# Mutational analysis of a minibinder against an Enterococcus Spx/MgsR protein

The surface covered by the binder combined loops rich in lysine and arginine with a hydrophobic patch formed by a short strand and nearby helical residues. It belonged to an Spx/MgsR family RNA polymerase-binding regulatory protein from Enterococcus.

Target sequence: MGNILYSFRQSKARDDVVNWLIENKIFYNERKISKYEPLRRIEIINFLKLSDNGFEDILKRNLKKIEIDGNVHLIDELSTNQMIDMIIMKPLLLKNPILINKKKIIAGFQSNNMGIFIPKEVRKIKLEDLL

Starting binder, 72 residues: MKKITIADYNDQADLVIGPEKSHADFLAWAKEAAKKNPAFESIYKEIKGYTGNNTLEFIDLVERLEEALEAQ

Folding the sequences together gives this model.
Amino acid sequence: MGNILYSFRQSKARDDVVNWLIENKIFYNERKISKYEPLRRIEIINFLKLSDNGFEDILKRNLKKIEIDGNVHLIDELSTNQMIDMIIMKPLLLKNPILINKKKIIAGFQSNNMGIFIPKEVRKIKLEDLL
Amino acid sequence: MKKITIADYNDQADLVIGPEKSHADFLAWAKEAAKKNPAFESIYKEIKGYTGNNTLEFIDLVERLEEALEAQ
Repeated sequence: MGNILYSFRQSKARDDVVNWLIENKIFYNERKISKYEPLRRIEIINFLKLSDNGFEDILKRNLKKIEIDGNVHLIDELSTNQMIDMIIMKPLLLKNPILINKKKIIAGFQSNNMGIFIPKEVRKIKLEDLL
Repeated sequence: MKKITIADYNDQADLVIGPEKSHADFLAWAKEAAKKNPAFESIYKEIKGYTGNNTLEFIDLVERLEEALEAQ
């Protein structure tokens, strides 16, 4: 399975990830999420499976509560299904963009961590050049 | 001076959703953006007029204003 870039809106972070992928000659398919092309429940479940820390890894960085009509809902108080339902309704609760493949996820542009998407064969060749 | 773009707006709105920035900081940014790019004058007024404290309502506002910017 190849690399999939989920983008939720135009942003510098999305452009930075795309530019990094292009510079490193890494192929990807872009899934542009909108109200006409909505995020699916199974896709969110896959993000959670790929994440080491669950929702913390994919929700916007400091998002710890959601305020609705004067009522504060702590993220930790929501059930998994309730949080997924909210994300489907408001994908902008997620970091933008989200890059995945079969085994790996990076949410947002993480300049120091993008290298995990370089194929192992390429990394092995570089190490052998040093030896 | 670099012109303010939709991507710049989206980046700032994301920091408020996050929340890493306050609404007041967002409003201040929008005021300066309107000075540099007239397309943001109506955006600034909409942000100034928003007085709610509903996270989901704010996201709807952000999305609607992005659509308005794209339509210009």

The binder's first helix lay against target loop residues R9 to K12 and K60 to L63, while its fourth helix covered target I66, K90, L92 and L93. All structures and effects on binding were computed, and are presumably reasonable estimates rather than measurements. In each round, a script mutated the current lead, initially the starting design.

1. With A7I, P19L and L61F, the modelled interface deteriorated sharply. Binder A7, in helix 1, had rested against target S11, and loop residue P19 against target N62; binder L61, in helix 4, had no consistent partner. The variant could not be placed reliably, and no single mutation could be blamed.

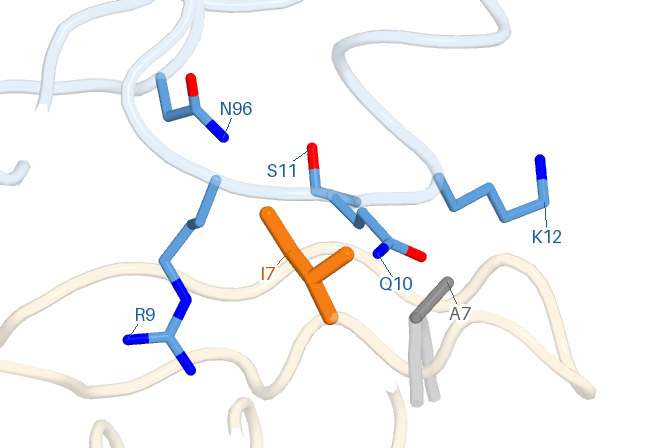
A7I laid onto the earlier pose, with the old side chain gray, the new one orange, and target residues, including Q10 and S11, blue. Dashes in these pictures mark polar contacts in a single prediction; the text follows the consensus of the predictions, so the two can differ.

2. I59E caused the modelled interface to deteriorate severely. From helix 4, the isoleucine had packed against target K90, L92 and L93, whereas glutamate gave no dependable binding arrangement. Burying a carboxylate beside two leucines probably cost more than the nearby lysine could repay.

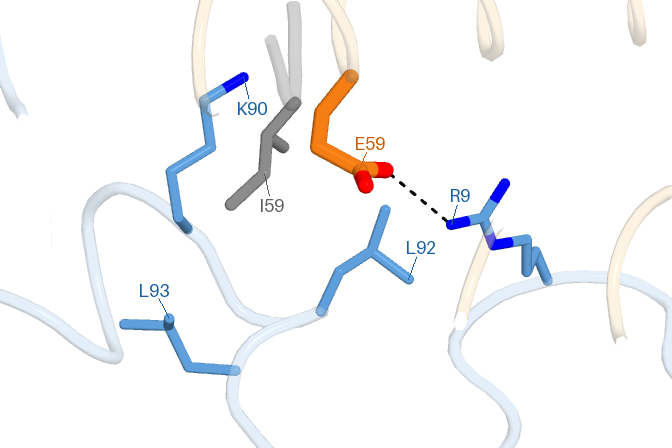
I59E beside target K90, L92 and L93.

3. D14L, G18M and N53H together brought a large deterioration of the modelled interface. In binder helix 1, D14 had formed salt bridges with target R9 and K60, and G18 backbone hydrogen bonds with target N62 and L63; binder loop residue N53 was peripheral. Lost charge pairing or crowding at the glycine could explain why the variant found no convincing position.

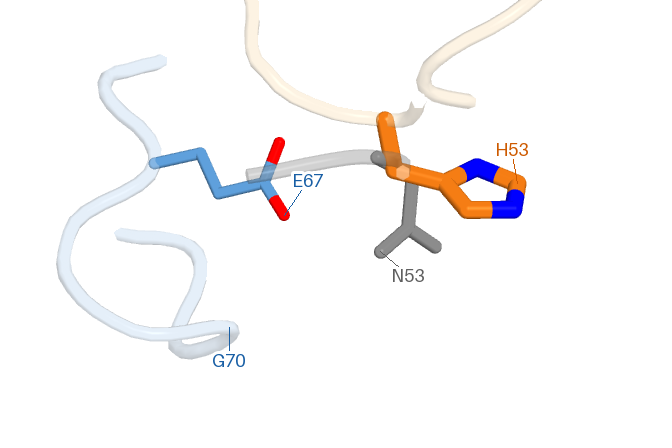
N53H near target E67 and G70.

4. With G49A, N54Y and L56M, the modelled interface improved, and this variant became the current lead. In helix 4, M56 kept leucine's contacts with target I66 and K90, added I68 and M89, and formed a backbone hydrogen bond with target E67. Binder loop position 54 gave up target I68 and D69, while position 49, in helix 3, remained without steady contact. The longer, flexible methionine plausibly fitted the hydrophobic patch better, although its effect was not isolated.

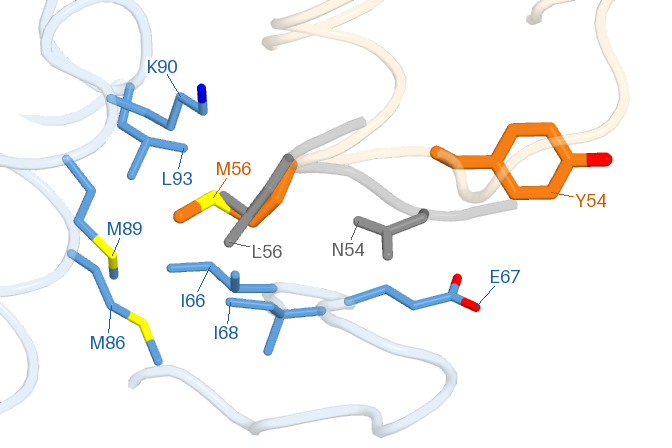
L56M and N54Y with target I66, E67, I68, M89 and K90.

5. After M56V, I59Q and E63Q, the modelled interface deteriorated markedly. All three helix 4 residues had touched the target's hydrophobic patch, E63 at target L92, and no reliable complex emerged. A shorter side chain at 56 and a polar one at 59 probably covered that patch poorly.

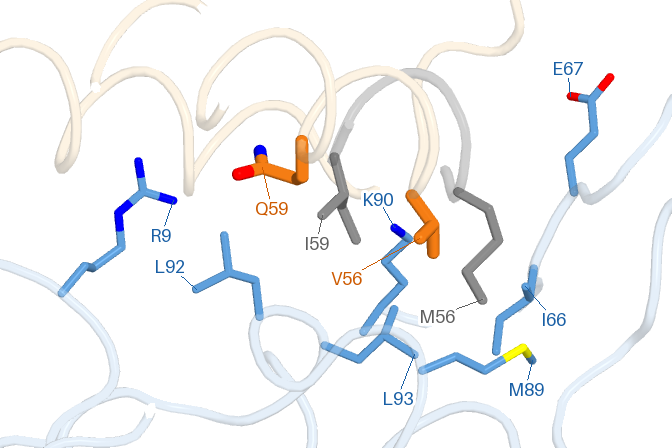
M56V and I59Q laid onto the earlier pose, near target I66, M89, K90, L92 and L93.

6. The modelled interface deteriorated greatly under D14W, E20S and N53K. Binder D14 had paired with target R9 and K60, binder N53 had hydrogen-bonded to the backbone of target E67, and binder E20 had made only glancing loop contacts. The variant's placement was uncertain, perhaps because bulky, neutral tryptophan could not replace an acid between two basic residues.

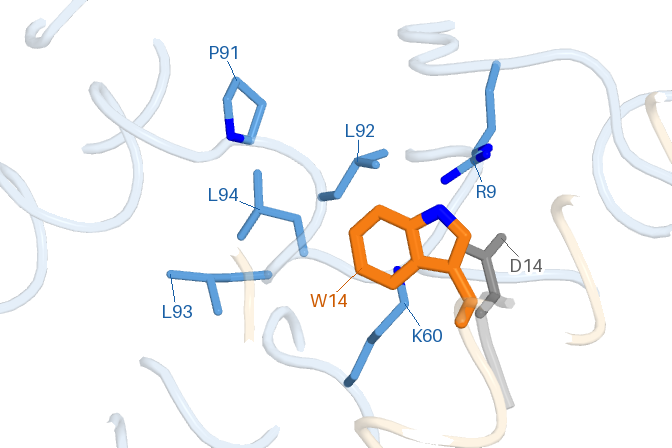
D14W laid onto the earlier pose, near target R9, K60 and L92.

7. Y9F improved the modelled interface and was carried forward. With or without its hydroxyl, this helix 1 ring only grazed target R9. Elsewhere, binder P19 gained a backbone hydrogen bond to target N62 and binder M56 reached target L93, while binder N53 and E63 lost packing contacts. The local contacts did not explain the gain, which may have reflected a small shift of the binder.

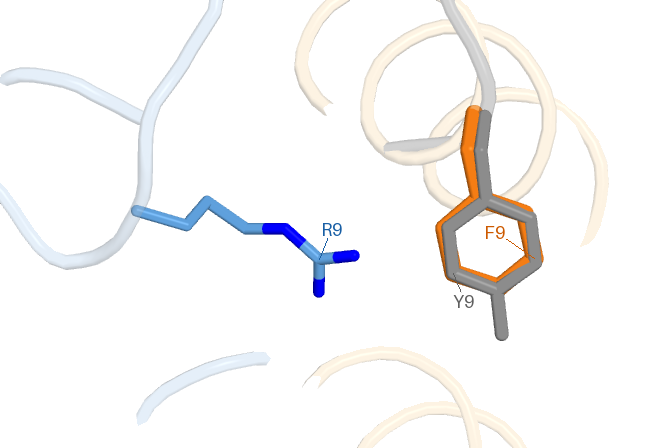
Y9F near target R9.

8. P19G left the modelled interface essentially unchanged, and the current lead was retained. Proline had packed against and hydrogen-bonded to target N62, which glycine merely brushed. New packing between binder E20 and target R61 may have compensated.

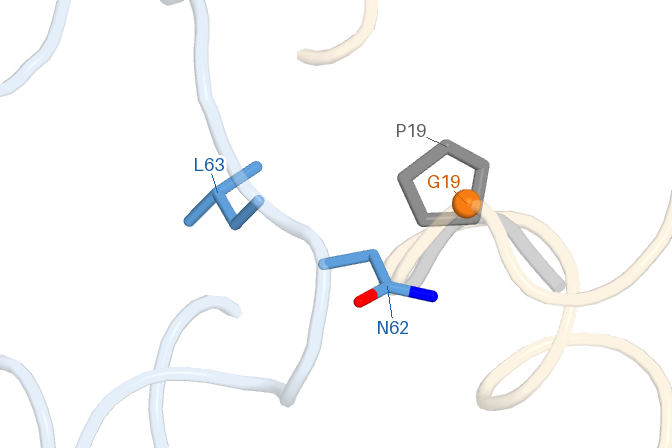
P19G beside target N62 and L63.

9. When A7I, P19G and F26L were combined, the modelled interface improved, and all three entered the current lead. Binder I7 touched target Q10 and S11, as alanine had; binder G19 again loosened contact with target N62, and position 26, in helix 2, had no steady partner. Binder E20 and N53 gained packing, although binder E57 approached the like-charged target E67. Since P19G alone had been neutral, fuller packing by I7 or an internal adjustment around L26 may have helped.

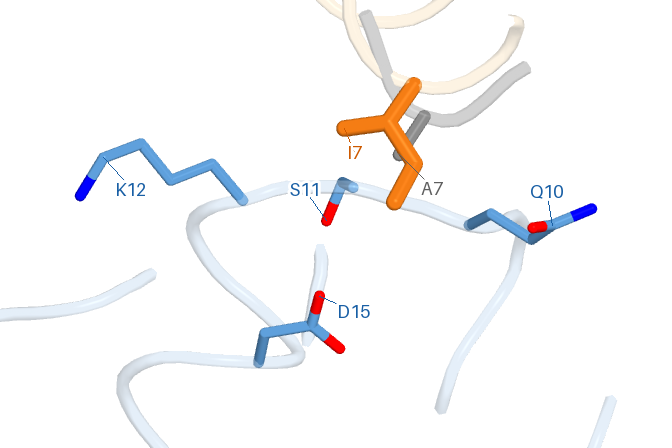
A7I with target Q10, S11, K12 and D15.

10. With E67R, the modelled interface held about level, and the mutation was not kept. The helix 4 glutamate had formed a salt bridge with target K35, whereas arginine found no lasting partner. The bridge from binder E63 to target K90 also disappeared, suggesting that both pairs were dispensable.

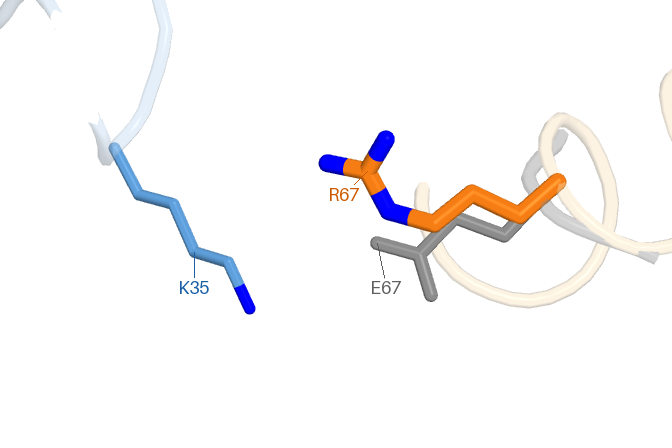
Binder E67R near target K35.

11. I7A, N10E and G18E made the modelled interface deteriorate steeply. In helix 1, I7 had packed against target Q10 and S11, while binder N10 had hydrogen-bonded to target R9 and Q10, and binder G18 to target N62 and L63. No trustworthy placement remained, so adding acids near a basic surface was evidently no guarantee of a fit.

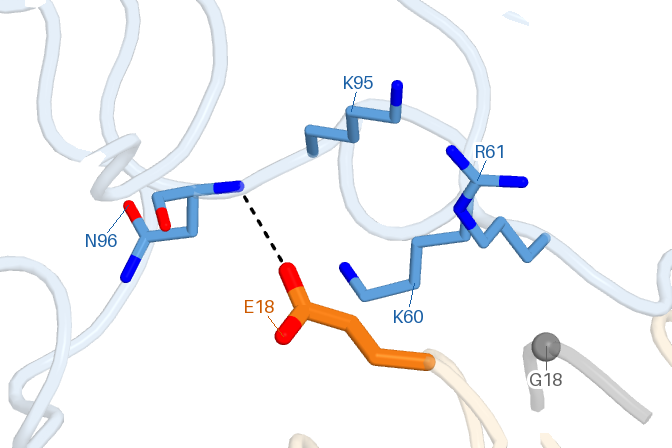
G18E near target K60, R61, K95 and N96.

12. G19L produced a pronounced deterioration of the modelled interface. Leucine packed against target N62, which glycine had scarcely reached, but the binder adopted a different pose. Because proline and glycine were both tolerated, this loop may have depended on backbone shapes that suited leucine poorly, or lacked room for it.

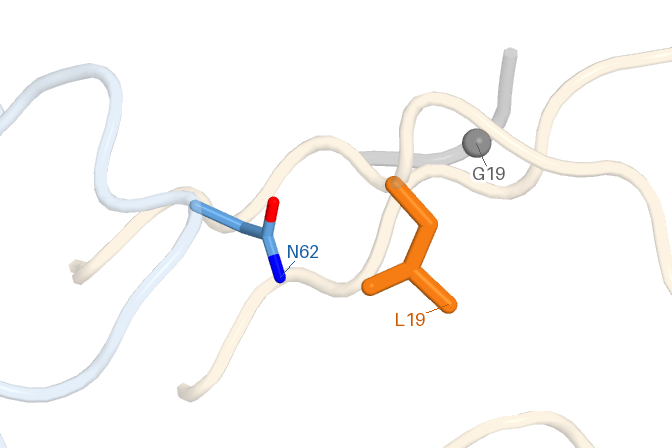
G19L beside target N62, with the old binder laid onto the new pose.

13. With G18E alone, the modelled interface deteriorated drastically. Glycine had bonded backbone to backbone with target N62 and L63, and the variant could not be positioned reliably. That close approach probably left no room for a long side chain, which would also fit rounds 3 and 11.

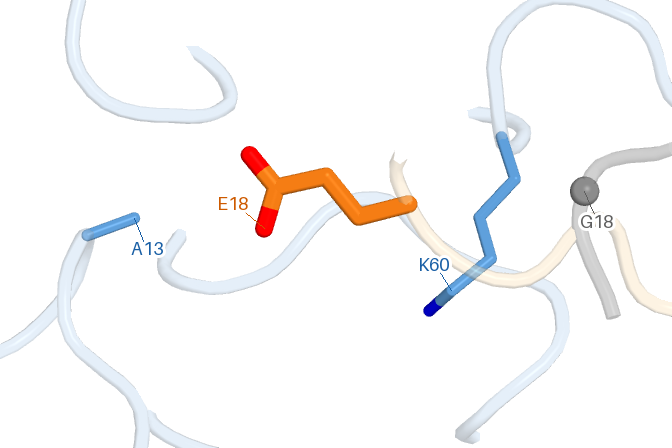
G18E laid onto the earlier pose, near target A13 and K60.

14. Following D11Y, A13S and D60E, the modelled interface deteriorated substantially. In helix 1, D11 had hydrogen-bonded to the backbone of target K12, and binder A13 had skimmed target R9; in helix 4, D60 had paired with target K90. No clear binding mode survived. Either aspartate may have offered just the reach required, but their effects were not separated.

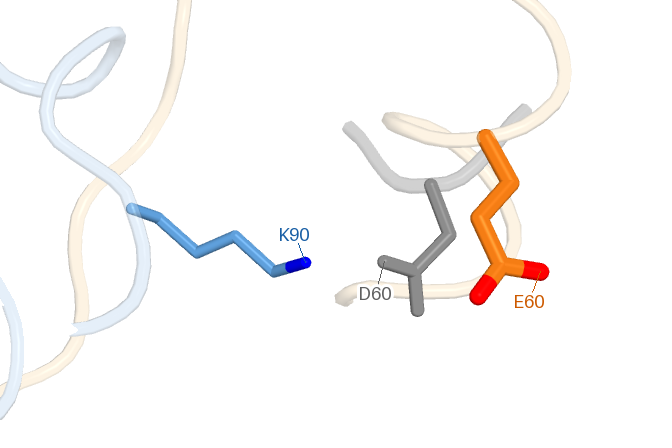
D60E laid onto the earlier pose, beside target K90.

15. E20N, N53R and I59Y led the modelled interface to deteriorate heavily. Y59 still packed against target K90, L92 and L93, and added a hydrogen bond to the L92 backbone. However, both mutated loop positions lost their packing, and binder M56 lost target M89 and L93. The larger ring may have displaced the methionine, although the loop mutations could also have contributed.

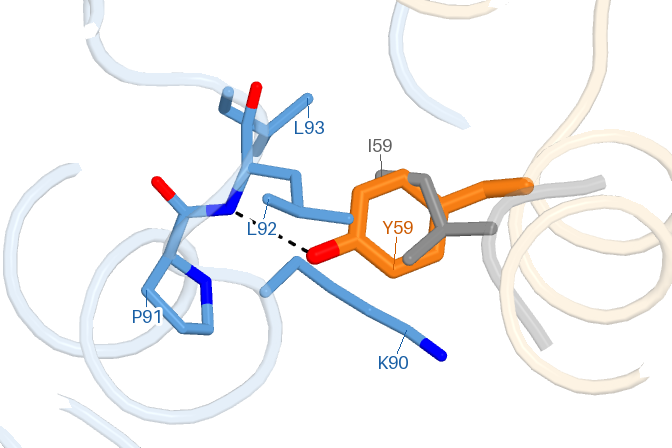
I59Y with target K90, P91, L92 and L93.

16. With D11W, A13Y and E66Y, the modelled interface deteriorated sharply. Binder D11 had bonded to the backbone of target K12, while target R9 had lightly touched binder A13 and formed a salt bridge with binder E66, in helix 4. The variant lacked a credible placement, possibly because three aromatics crowded this polar loop while removing two acids.

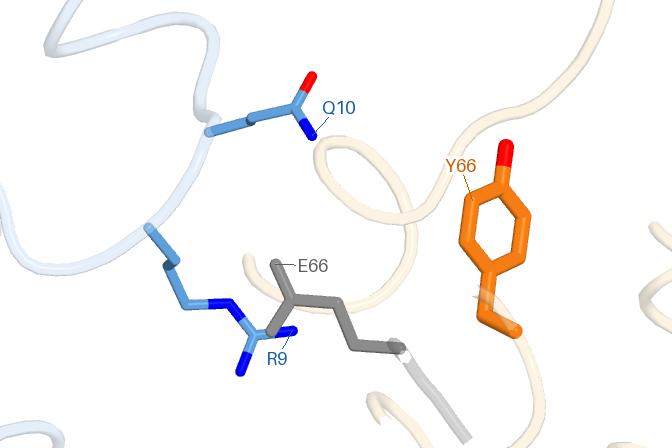
E66Y laid onto the earlier pose, near target R9 and Q10.

The best design came from round 9 and carried A7I, Y9F, P19G, F26L, G49A, N54Y and L56M. Its interface was confidently predicted and much improved over the start.

Final binder: MKKITIIDFNDQADLVIGGEKSHADLLAWAKEAAKKNPAFESIYKEIKAYTGNYTMEFIDLVERLEEALEAQ

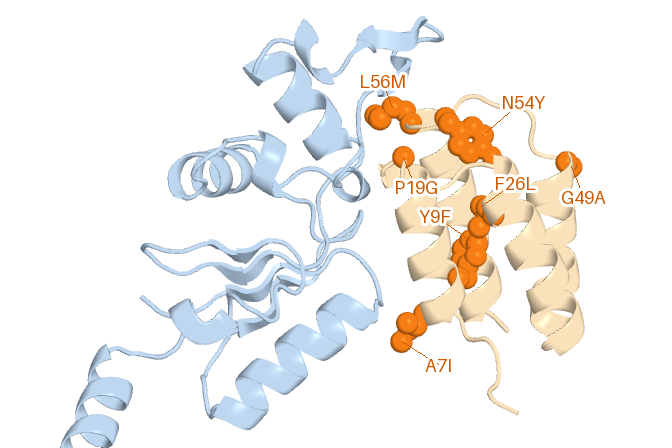
The final complex, with the target pale blue, the binder pale orange and side chains differing from the start as orange spheres.

Overall, the predictions favored nonpolar side chains at binder positions 56 and 59, with methionine and isoleucine together covering target I66, M86, M89, K90, L92 and L93. Around this patch, they favored binder acids D14 and E66 facing target R9, binder D60 facing target K90, and short hydrogen-bonding residues at binder positions 10 and 11, although these were only ever mutated in combination. Binder position 18 was best left as glycine, position 19 accepted glycine or proline, and position 9 preferred phenylalanine to tyrosine. The predictions most clearly disfavored glutamate at 18 or 59 and leucine at 19, and, less directly, bulky replacements for the acids facing the target's basic loops.